Scientist: The target is UPF0398 protein LMHCC_0668 from Listeria monocytogenes serotype 4a: MKSIAVTGYKNFELGIFKKDADEAVYIKETIKRHLLPLVEDGLEWVIISGQLGIELWAGDVVAELKEEYPIKLAILEPFEKQSANWNEANQLWANEVLEKADYHAFITKRPYESPAQFAARDGFIIDNTDGALLVYDLEKEGSPKFFYDRALQAKEQANYYLECIDFYALQEVVDDMNQTF

The starting design is a 63-residue minibinder: MRYIDVREHFGEGKRSLTEEEALEFIRENILDPAPIERLKQTLRRAGFSAEKADELIEEVKNE

Predicted starting complex, target first:
Amino acid sequence: MKSIAVTGYKNFELGIFKKDADEAVYIKETIKRHLLPLVEDGLEWVIISGQLGIELWAGDVVAELKEEYPIKLAILEPFEKQSANWNEANQLWANEVLEKADYHAFITKRPYESPAQFAARDGFIIDNTDGALLVYDLEKEGSPKFFYDRALQAKEQANYYLECIDFYALQEVVDDMNQTF
Amino acid sequence: MRYIDVREHFGEGKRSLTEEEALEFIRENILDPAPIERLKQTLRRAGFSAEKADELIEEVKNE
């Protein structure tokens, strides 16, 4: 497998409003632990759309991993100026991740016009990656549902790789990092 | 680092927002239809009535 999309919840869906909240340490470590075996097996590209939350945290993880591994980050935004209405801290976060990307493009080369641009993003990303890693728990439906449903269809119709990191997997990392009980 | 119970912690939004914080949150998320139901639920959990949440969303749409 050469390329993987990474997506998941927006940060507000997890009740997290700052990128450096304590919870982010667990999230980034969990993403890292799931990417490392794939990198060791030949993964070359991680693709994100630059969405707030899991995707930007995944971007931070890839930027860190690039120091030791030949892995690259691609950011395929749905439209121009995606972050224009975000607060200053979140615009800075998006820009910092973008500066560390090895490839950056817009799937639609114009500003926001309609929700169809998000659907075009999901379709393009699934068609141009070997699989997806989602931070998504099926018992807590959220924004990842739309990408998940399309990726599941690609898995069933082809050899599209699909892995979901649920809250149980996150809890295992929390427990391990605290050496609890 | 602080220990957390992941399902309890991430399952529930847990913070009151001021109106200005709510407007910032709406601006960040209003264009993506995937979380629109979550957007409204988050505002409700943040202390806003359904009517007030709709008013804030409309305010951002009219900016």
């Amino acid at each position: 497998m050469k390329s993987i999309a990474v997506t998941g919840y927006k940060n507000f869906e997890l009740g997290i409003f700052k990128k450096d909240a304590d919870e982010a340490v667990y999230i980034k470590e969990t993403i890292k632990r799931h990417l490392l075996p794939l990198v060791e097996d030949g993964l070359e590209w991680v693709i994100i759309s630059g969405q707030l939350g899991i995707e930007l945290w995944a971007g931070d993880v890839v930027a860190e991993l690039k120091e030791e591994y030949p892995i690259k980050l691609a950011i395929l935004e749905p439209f121009e100026k995606q972050s224009a209405n975000w607060n200053e801290a979140n615009q800075l976060w998006a820009n910092e991740v973008l500066e560390k990307a090895d490839y950056h493009a817009f799937i639609t080369k114009r500003p926001y016009e309609s929700p169809a641009q998000f659907a075009a993003r999901d379709g393009f990303i699934i068609d141009n990656t070997d699989g997806a890693l989602l931070v998504y728990d099926l018992e807590k439906e959220g924004s990842p549902k739309f990408f998940y449903d399309r990726a599941l269809q690609a898995k069933e119709q082809a050899n599209y790789y699909l892995e979901c990191i649920d809250f149980y997997a996150l809890q295992e990392v929390v427990d391990d990092m605290n050496q609890t009980f | 680092m602080r220990y957390i119970d992941v399902r309890e912690h991430f399952g529930e939004g847990k913070r009151s927002l001021t109106e200005e914080e709510a407007l910032e949150f709406i601006r960040e998320n209003i264009l993506d239809p995937a979380p629109i139901e979550r957007l409204k639920q988050t505002l409700r959990r943040a202390g806003f009535s359904a009517e007030k949440a709709d008013e804030l969303i409309e305010e951002v749409k009219n900016e």

How does it sit on the target?

Colleague: All structures and binding outcomes here are computed, not measured. The binder's opening loop and first helix lie against a largely hydrophobic target surface including Tyr26, Phe167 and Val174. Its second helix reaches target Trp86 and Asn87, its third meets target Phe146, and both touch target Phe12.

Scientist: With isoleucine in place of Met1, does the mutant retain, exceed or fall short of the starting design's binding?

Colleague: It is predicted to retain it. Either hydrophobic side chain at the binder's tip rests on target Val25 and Tyr26, so the start remains our working design.

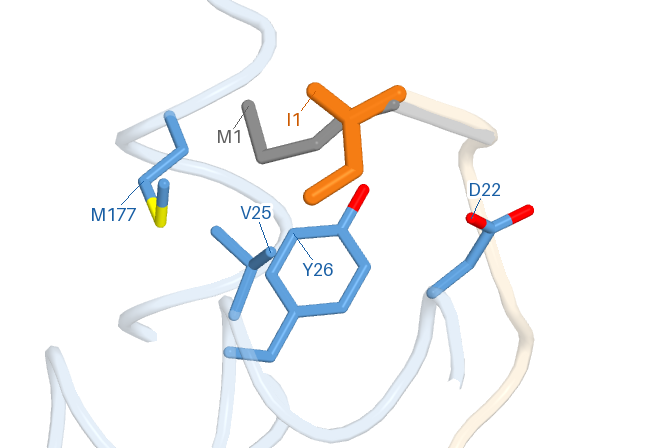
Isoleucine (orange) in place of binder Met1 (gray), with target Val25, Tyr26 and Met177 (blue). Only one of the repeated predictions is pictured each time, with dashes for its possible hydrogen bonds; a bond that most other predictions lack is treated as absent in the text.

Scientist: What does valine in place of Phe10 do to the interaction?

Colleague: It loosens the predicted interaction. From the first helix, phenylalanine reaches target Leu14, Ile16, Glu23, Ile27, Phe167 and Leu170. Valine keeps only Leu14, probably leaving this mostly hydrophobic pocket underfilled. Binder Tyr3 and Ile4 also lose contacts.

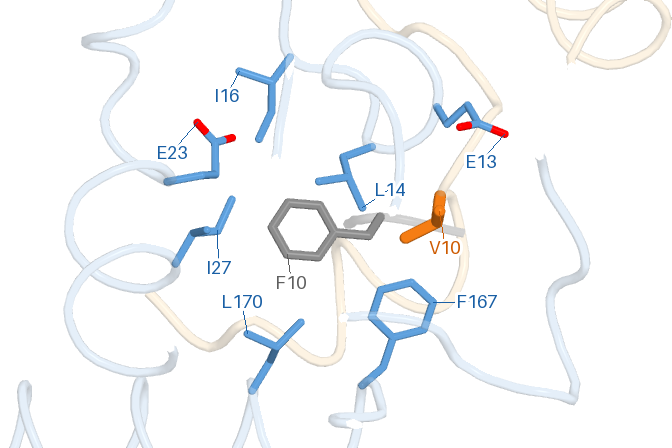
Valine in place of binder Phe10, with target Leu14, Ile16, Ile27 and Phe167.

Scientist: Is tyrosine in place of Arg7 positive, negative or null for affinity?

Colleague: Null, the prediction suggests. This first-helix position gives up salt bridges to target Asp137 and Glu139 but still touches Phe167. A new hydrogen bond to the backbone of target Tyr168 may compensate.

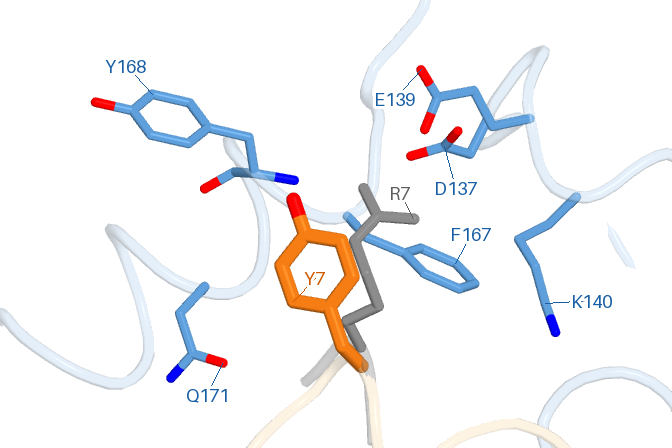
Tyrosine in place of binder Arg7, with target Asp137, Glu139, Phe167 and Tyr168.

Scientist: Can a mutant with arginine in place of Ala34 out-bind the working design?

Colleague: No, they are predicted to tie. In the third helix, alanine touches target Ser143 and Phe146. Arginine lies against target Phe118 and Phe146 and forms a salt bridge with Asp122, but repulsion from nearby target Arg121 may cancel the benefit.

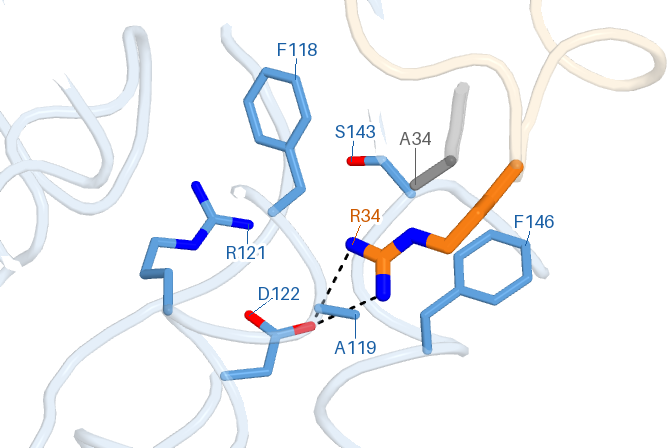
Arginine in place of binder Ala34, with target Phe118, Arg121, Asp122 and Phe146.

Scientist: How does binding with asparagine in place of Pro35 compare with the working design's?

Colleague: It is predicted to exceed it. Proline, early in the third helix, only grazes target Lys10, Phe12 and Ser143. Asparagine settles against Lys10 and Phe12 and hydrogen-bonds to the lysine, which plausibly outweighs the contacts lost elsewhere. Asn35 joins the working design.

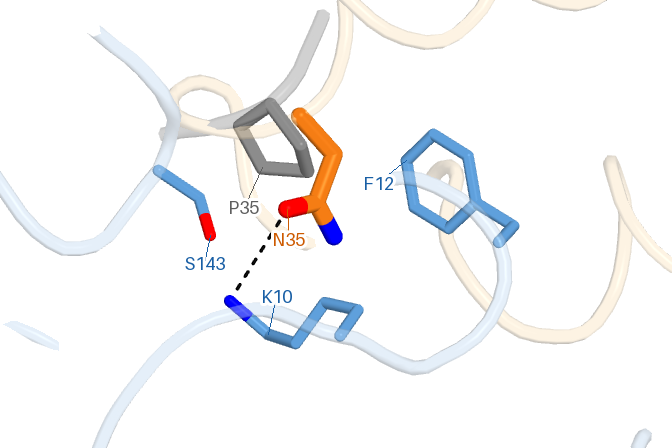
Asparagine in place of binder Pro35, with target Lys10, Phe12 and Ser143.

Scientist: What happens to the interaction with tyrosine in place of Thr42?

Colleague: It is expected to loosen. This third-helix position keeps its contact with target Phe12, and the tyrosine also touches Phe17, so the contacts don't explain the loss. Thr42 stays.

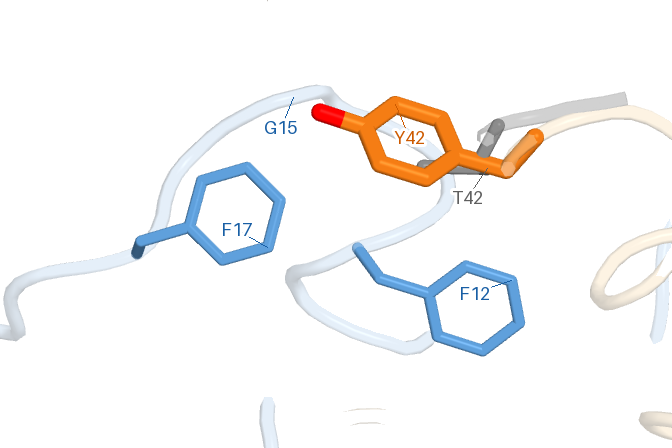
Tyrosine in place of binder Thr42, with target Phe12 and Phe17.

Scientist: How would you rate tryptophan in place of Phe25?

Colleague: Most likely null for predicted affinity. Both rings reach from the second helix to target Phe12 and Phe17. The larger one adds target Gly15, to no evident benefit.

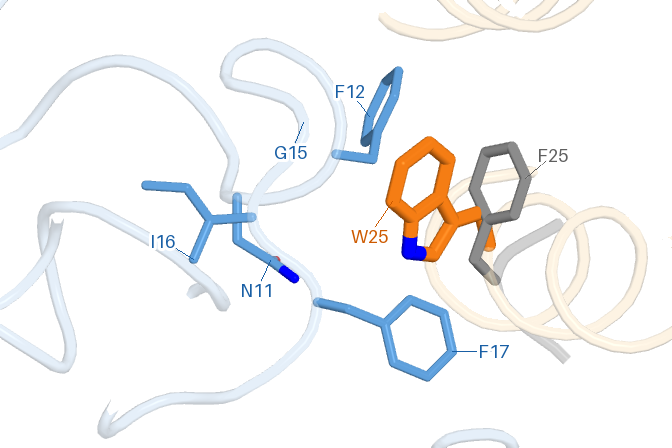
Tryptophan in place of binder Phe25, with target Phe12, Gly15 and Phe17.

Scientist: With Asn35 present, can valine in place of Phe10 beat the working design?

Colleague: No, its predicted binding falls far short. Of the target pocket around the ring, valine now touches only Phe167. Binder Tyr3 again loses target Asp175 and Asn178, and binder Ile4 loses target Val174, suggesting that the disturbance spreads to the opening loop.

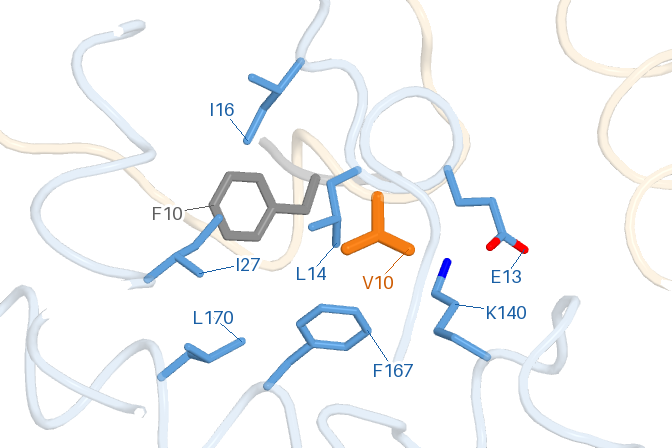
Valine in place of binder Phe10, with target Leu14, Ile16, Phe167 and Leu170.

Scientist: Does valine in place of Phe25 match, exceed or fall short of the working design's binding?

Colleague: It exceeds it in the prediction, and Val25 is carried forward. Valine touches the same target residues, Phe12 and Phe17, so contacts alone give no reason. A compact side chain may fit against those rings more easily than another ring does.

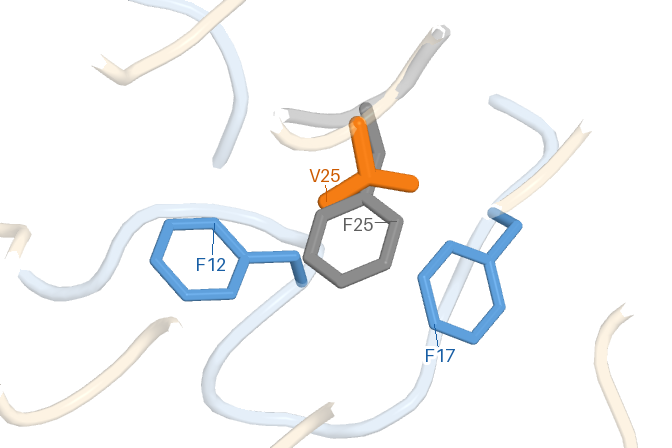
Valine in place of binder Phe25, with target Phe12 and Phe17.

Scientist: What does valine in place of Arg15 do?

Colleague: It tightens the modelled interaction, so the working design takes Val15. This loop position loses a salt bridge to target Glu23 and a hydrogen bond to the backbone of Gly15, while valine rests on Gly15 and Phe17. Binder Thr42 and Arg45 gain hydrogen bonds to the target backbone at Phe12 and Glu13, respectively, so the benefit may be partly indirect.

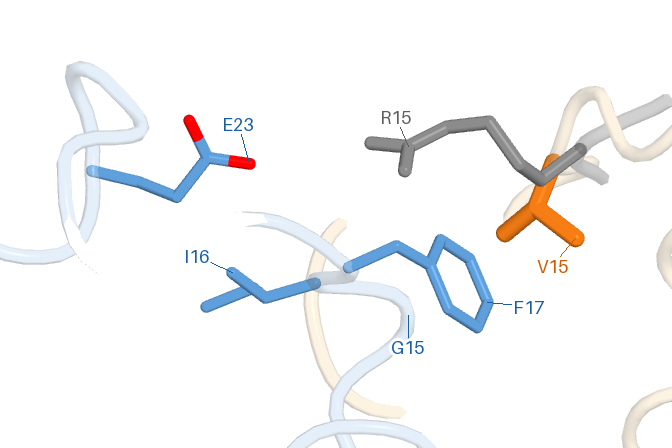
Valine in place of binder Arg15, with target Gly15, Phe17 and Glu23.

Scientist: Is proline in place of Arg38 positive, negative or null?

Colleague: Positive for predicted affinity, and Pro38 is kept. Proline preserves contact with target Phe12, Glu13 and Gly142 but loses Glu141, including a hydrogen bond to its backbone. Proline often disrupts helices, yet here binder Asn35 regains its hydrogen bond and packing with target Lys10, perhaps because the third helix seats better.

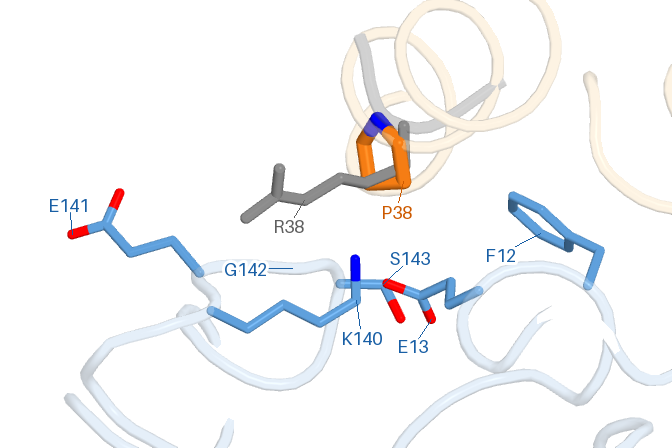
Proline in place of binder Arg38, with target Phe12, Glu13, Glu141 and Gly142.

Scientist: Can a mutant with leucine in place of Phe10 out-bind the working design?

Colleague: No, the computed result is a tie. Leucine holds target Leu14, Ile16 and Glu23 while losing Ile27, Phe167 and Leu170. Being longer than valine, it may fill just enough of the pocket. Phe10 stays.

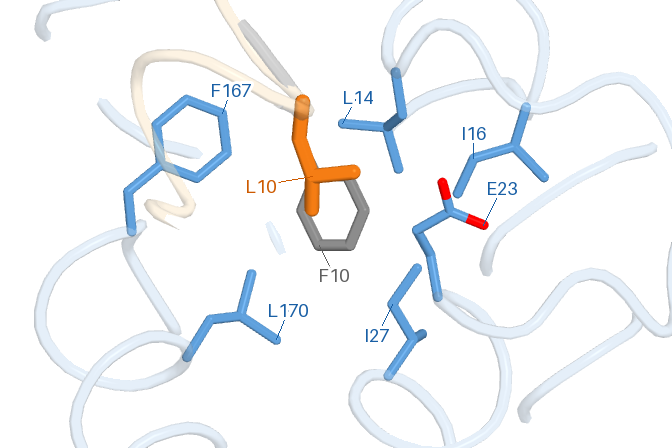
Leucine in place of binder Phe10, with target Leu14, Ile16, Glu23 and Ile27.

Scientist: Where does glutamine in place of Met1 leave binding?

Colleague: Predicted binding is retained. Glutamine loses methionine's contact with target Met177 but still lies on Val25 and Tyr26, so the tip seems to tolerate a polar residue too.

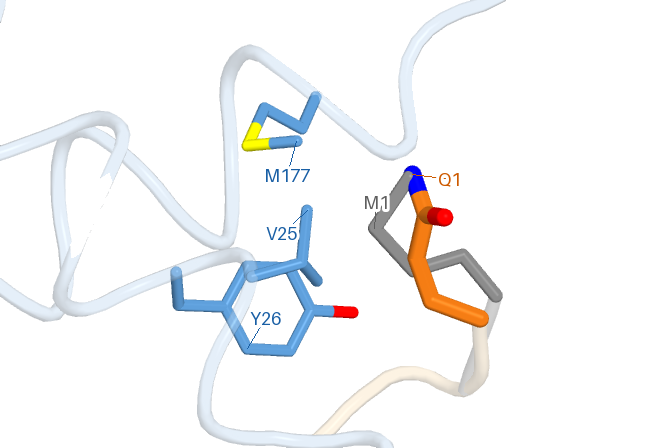
Glutamine in place of binder Met1, with target Val25, Tyr26 and Met177.

Scientist: What does alanine in place of Asn29 do to the interaction?

Colleague: Nothing notable; it is expected to hold. Both residues touch target Phe12 from the second helix, so the amide appears dispensable. Binder Glu24 loses a hydrogen bond to target Asn87 without apparent cost.

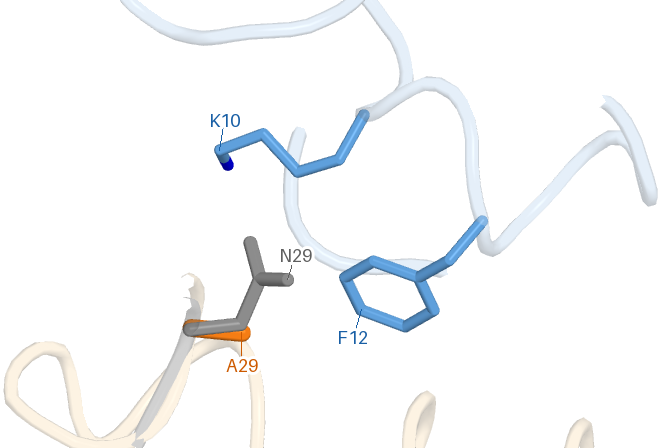
Alanine in place of binder Asn29, with target Lys10 and Phe12.

Scientist: How does methionine in place of Leu17 rate for affinity?

Colleague: Null, as modelled. This loop substitution exchanges hydrophobic side chains of similar size, and either one leans on target Phe17.

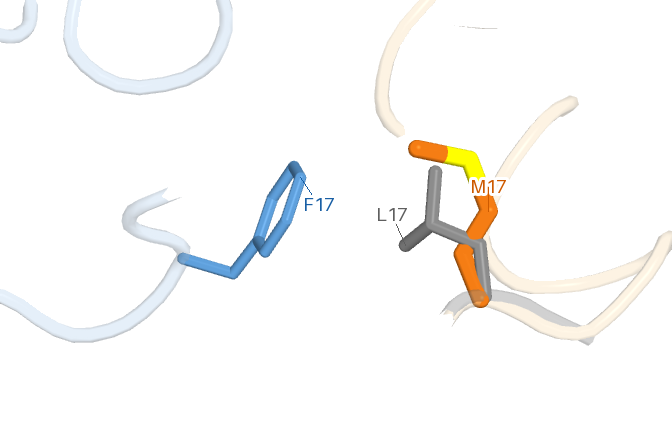
Methionine in place of binder Leu17, with target Phe17.

Scientist: Can asparagine in place of Arg27 improve on the working design's binding?

Colleague: No, a tie is predicted. Arginine, in the second helix, only brushes target Asn85. Asparagine hydrogen-bonds to that residue's backbone, but may simply be replacing a bond to water.

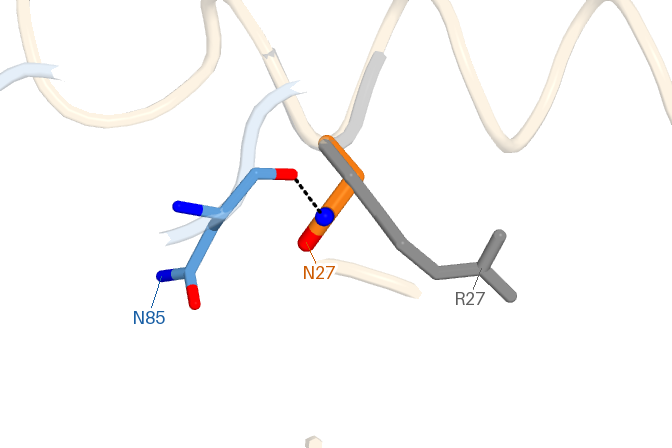
Asparagine in place of binder Arg27, with target Asn85.

Scientist: With tyrosine in place of Ala34, does binding hold, rise or fall?

Colleague: It is predicted to hold. Tyrosine keeps target Phe146 but loses Ser143, and binder Asn35 loses packing against target Lys10 and Phe12. As with arginine, extra bulk here seems to bring no net gain, so Ala34 stays.

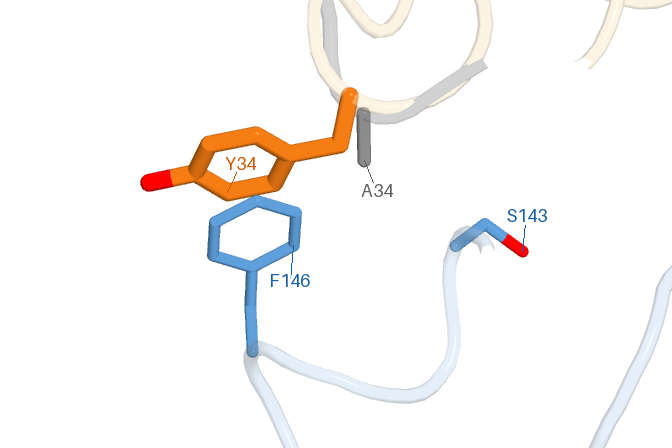
Tyrosine in place of binder Ala34, with target Ser143 and Phe146.

Scientist: Which design comes out best overall?

Colleague: The one combining Val15, Val25, Asn35 and Pro38, which is predicted to bind far better than the start: MRYIDVREHFGEGKVSLTEEEALEVIRENILDPANIEPLKQTLRRAGFSAEKADELIEEVKNE

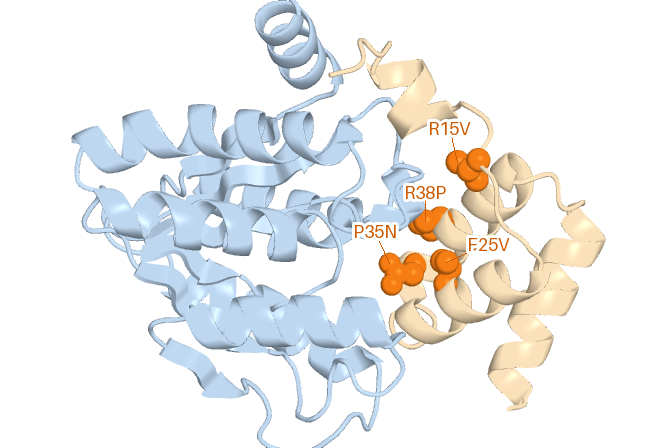
The final complex, with the target pale blue, the binder pale orange and the side chains that differ from the start as orange spheres.

Scientist: What does this target want from a binder?

Colleague: The predictions favor phenylalanine or leucine at binder position 10, in the pocket by target Leu14 and Ile16. Around target Phe12 and Phe17, they favor compact side chains: valine at 15 and 25, proline at 38 and threonine at 42. At 35 they favor asparagine, which can hydrogen-bond to target Lys10. Binder Tyr3, Ile4, Val6, Glu28 and Leu31 also carry the modelled interface, though no substitution tests them, while positions 1, 7, 17, 27, 29 and 34 accept the alternatives tried without gain.

The predictions argue against valine at 10 and tyrosine at 42, and against assuming that a bigger side chain or an added contact means tighter binding.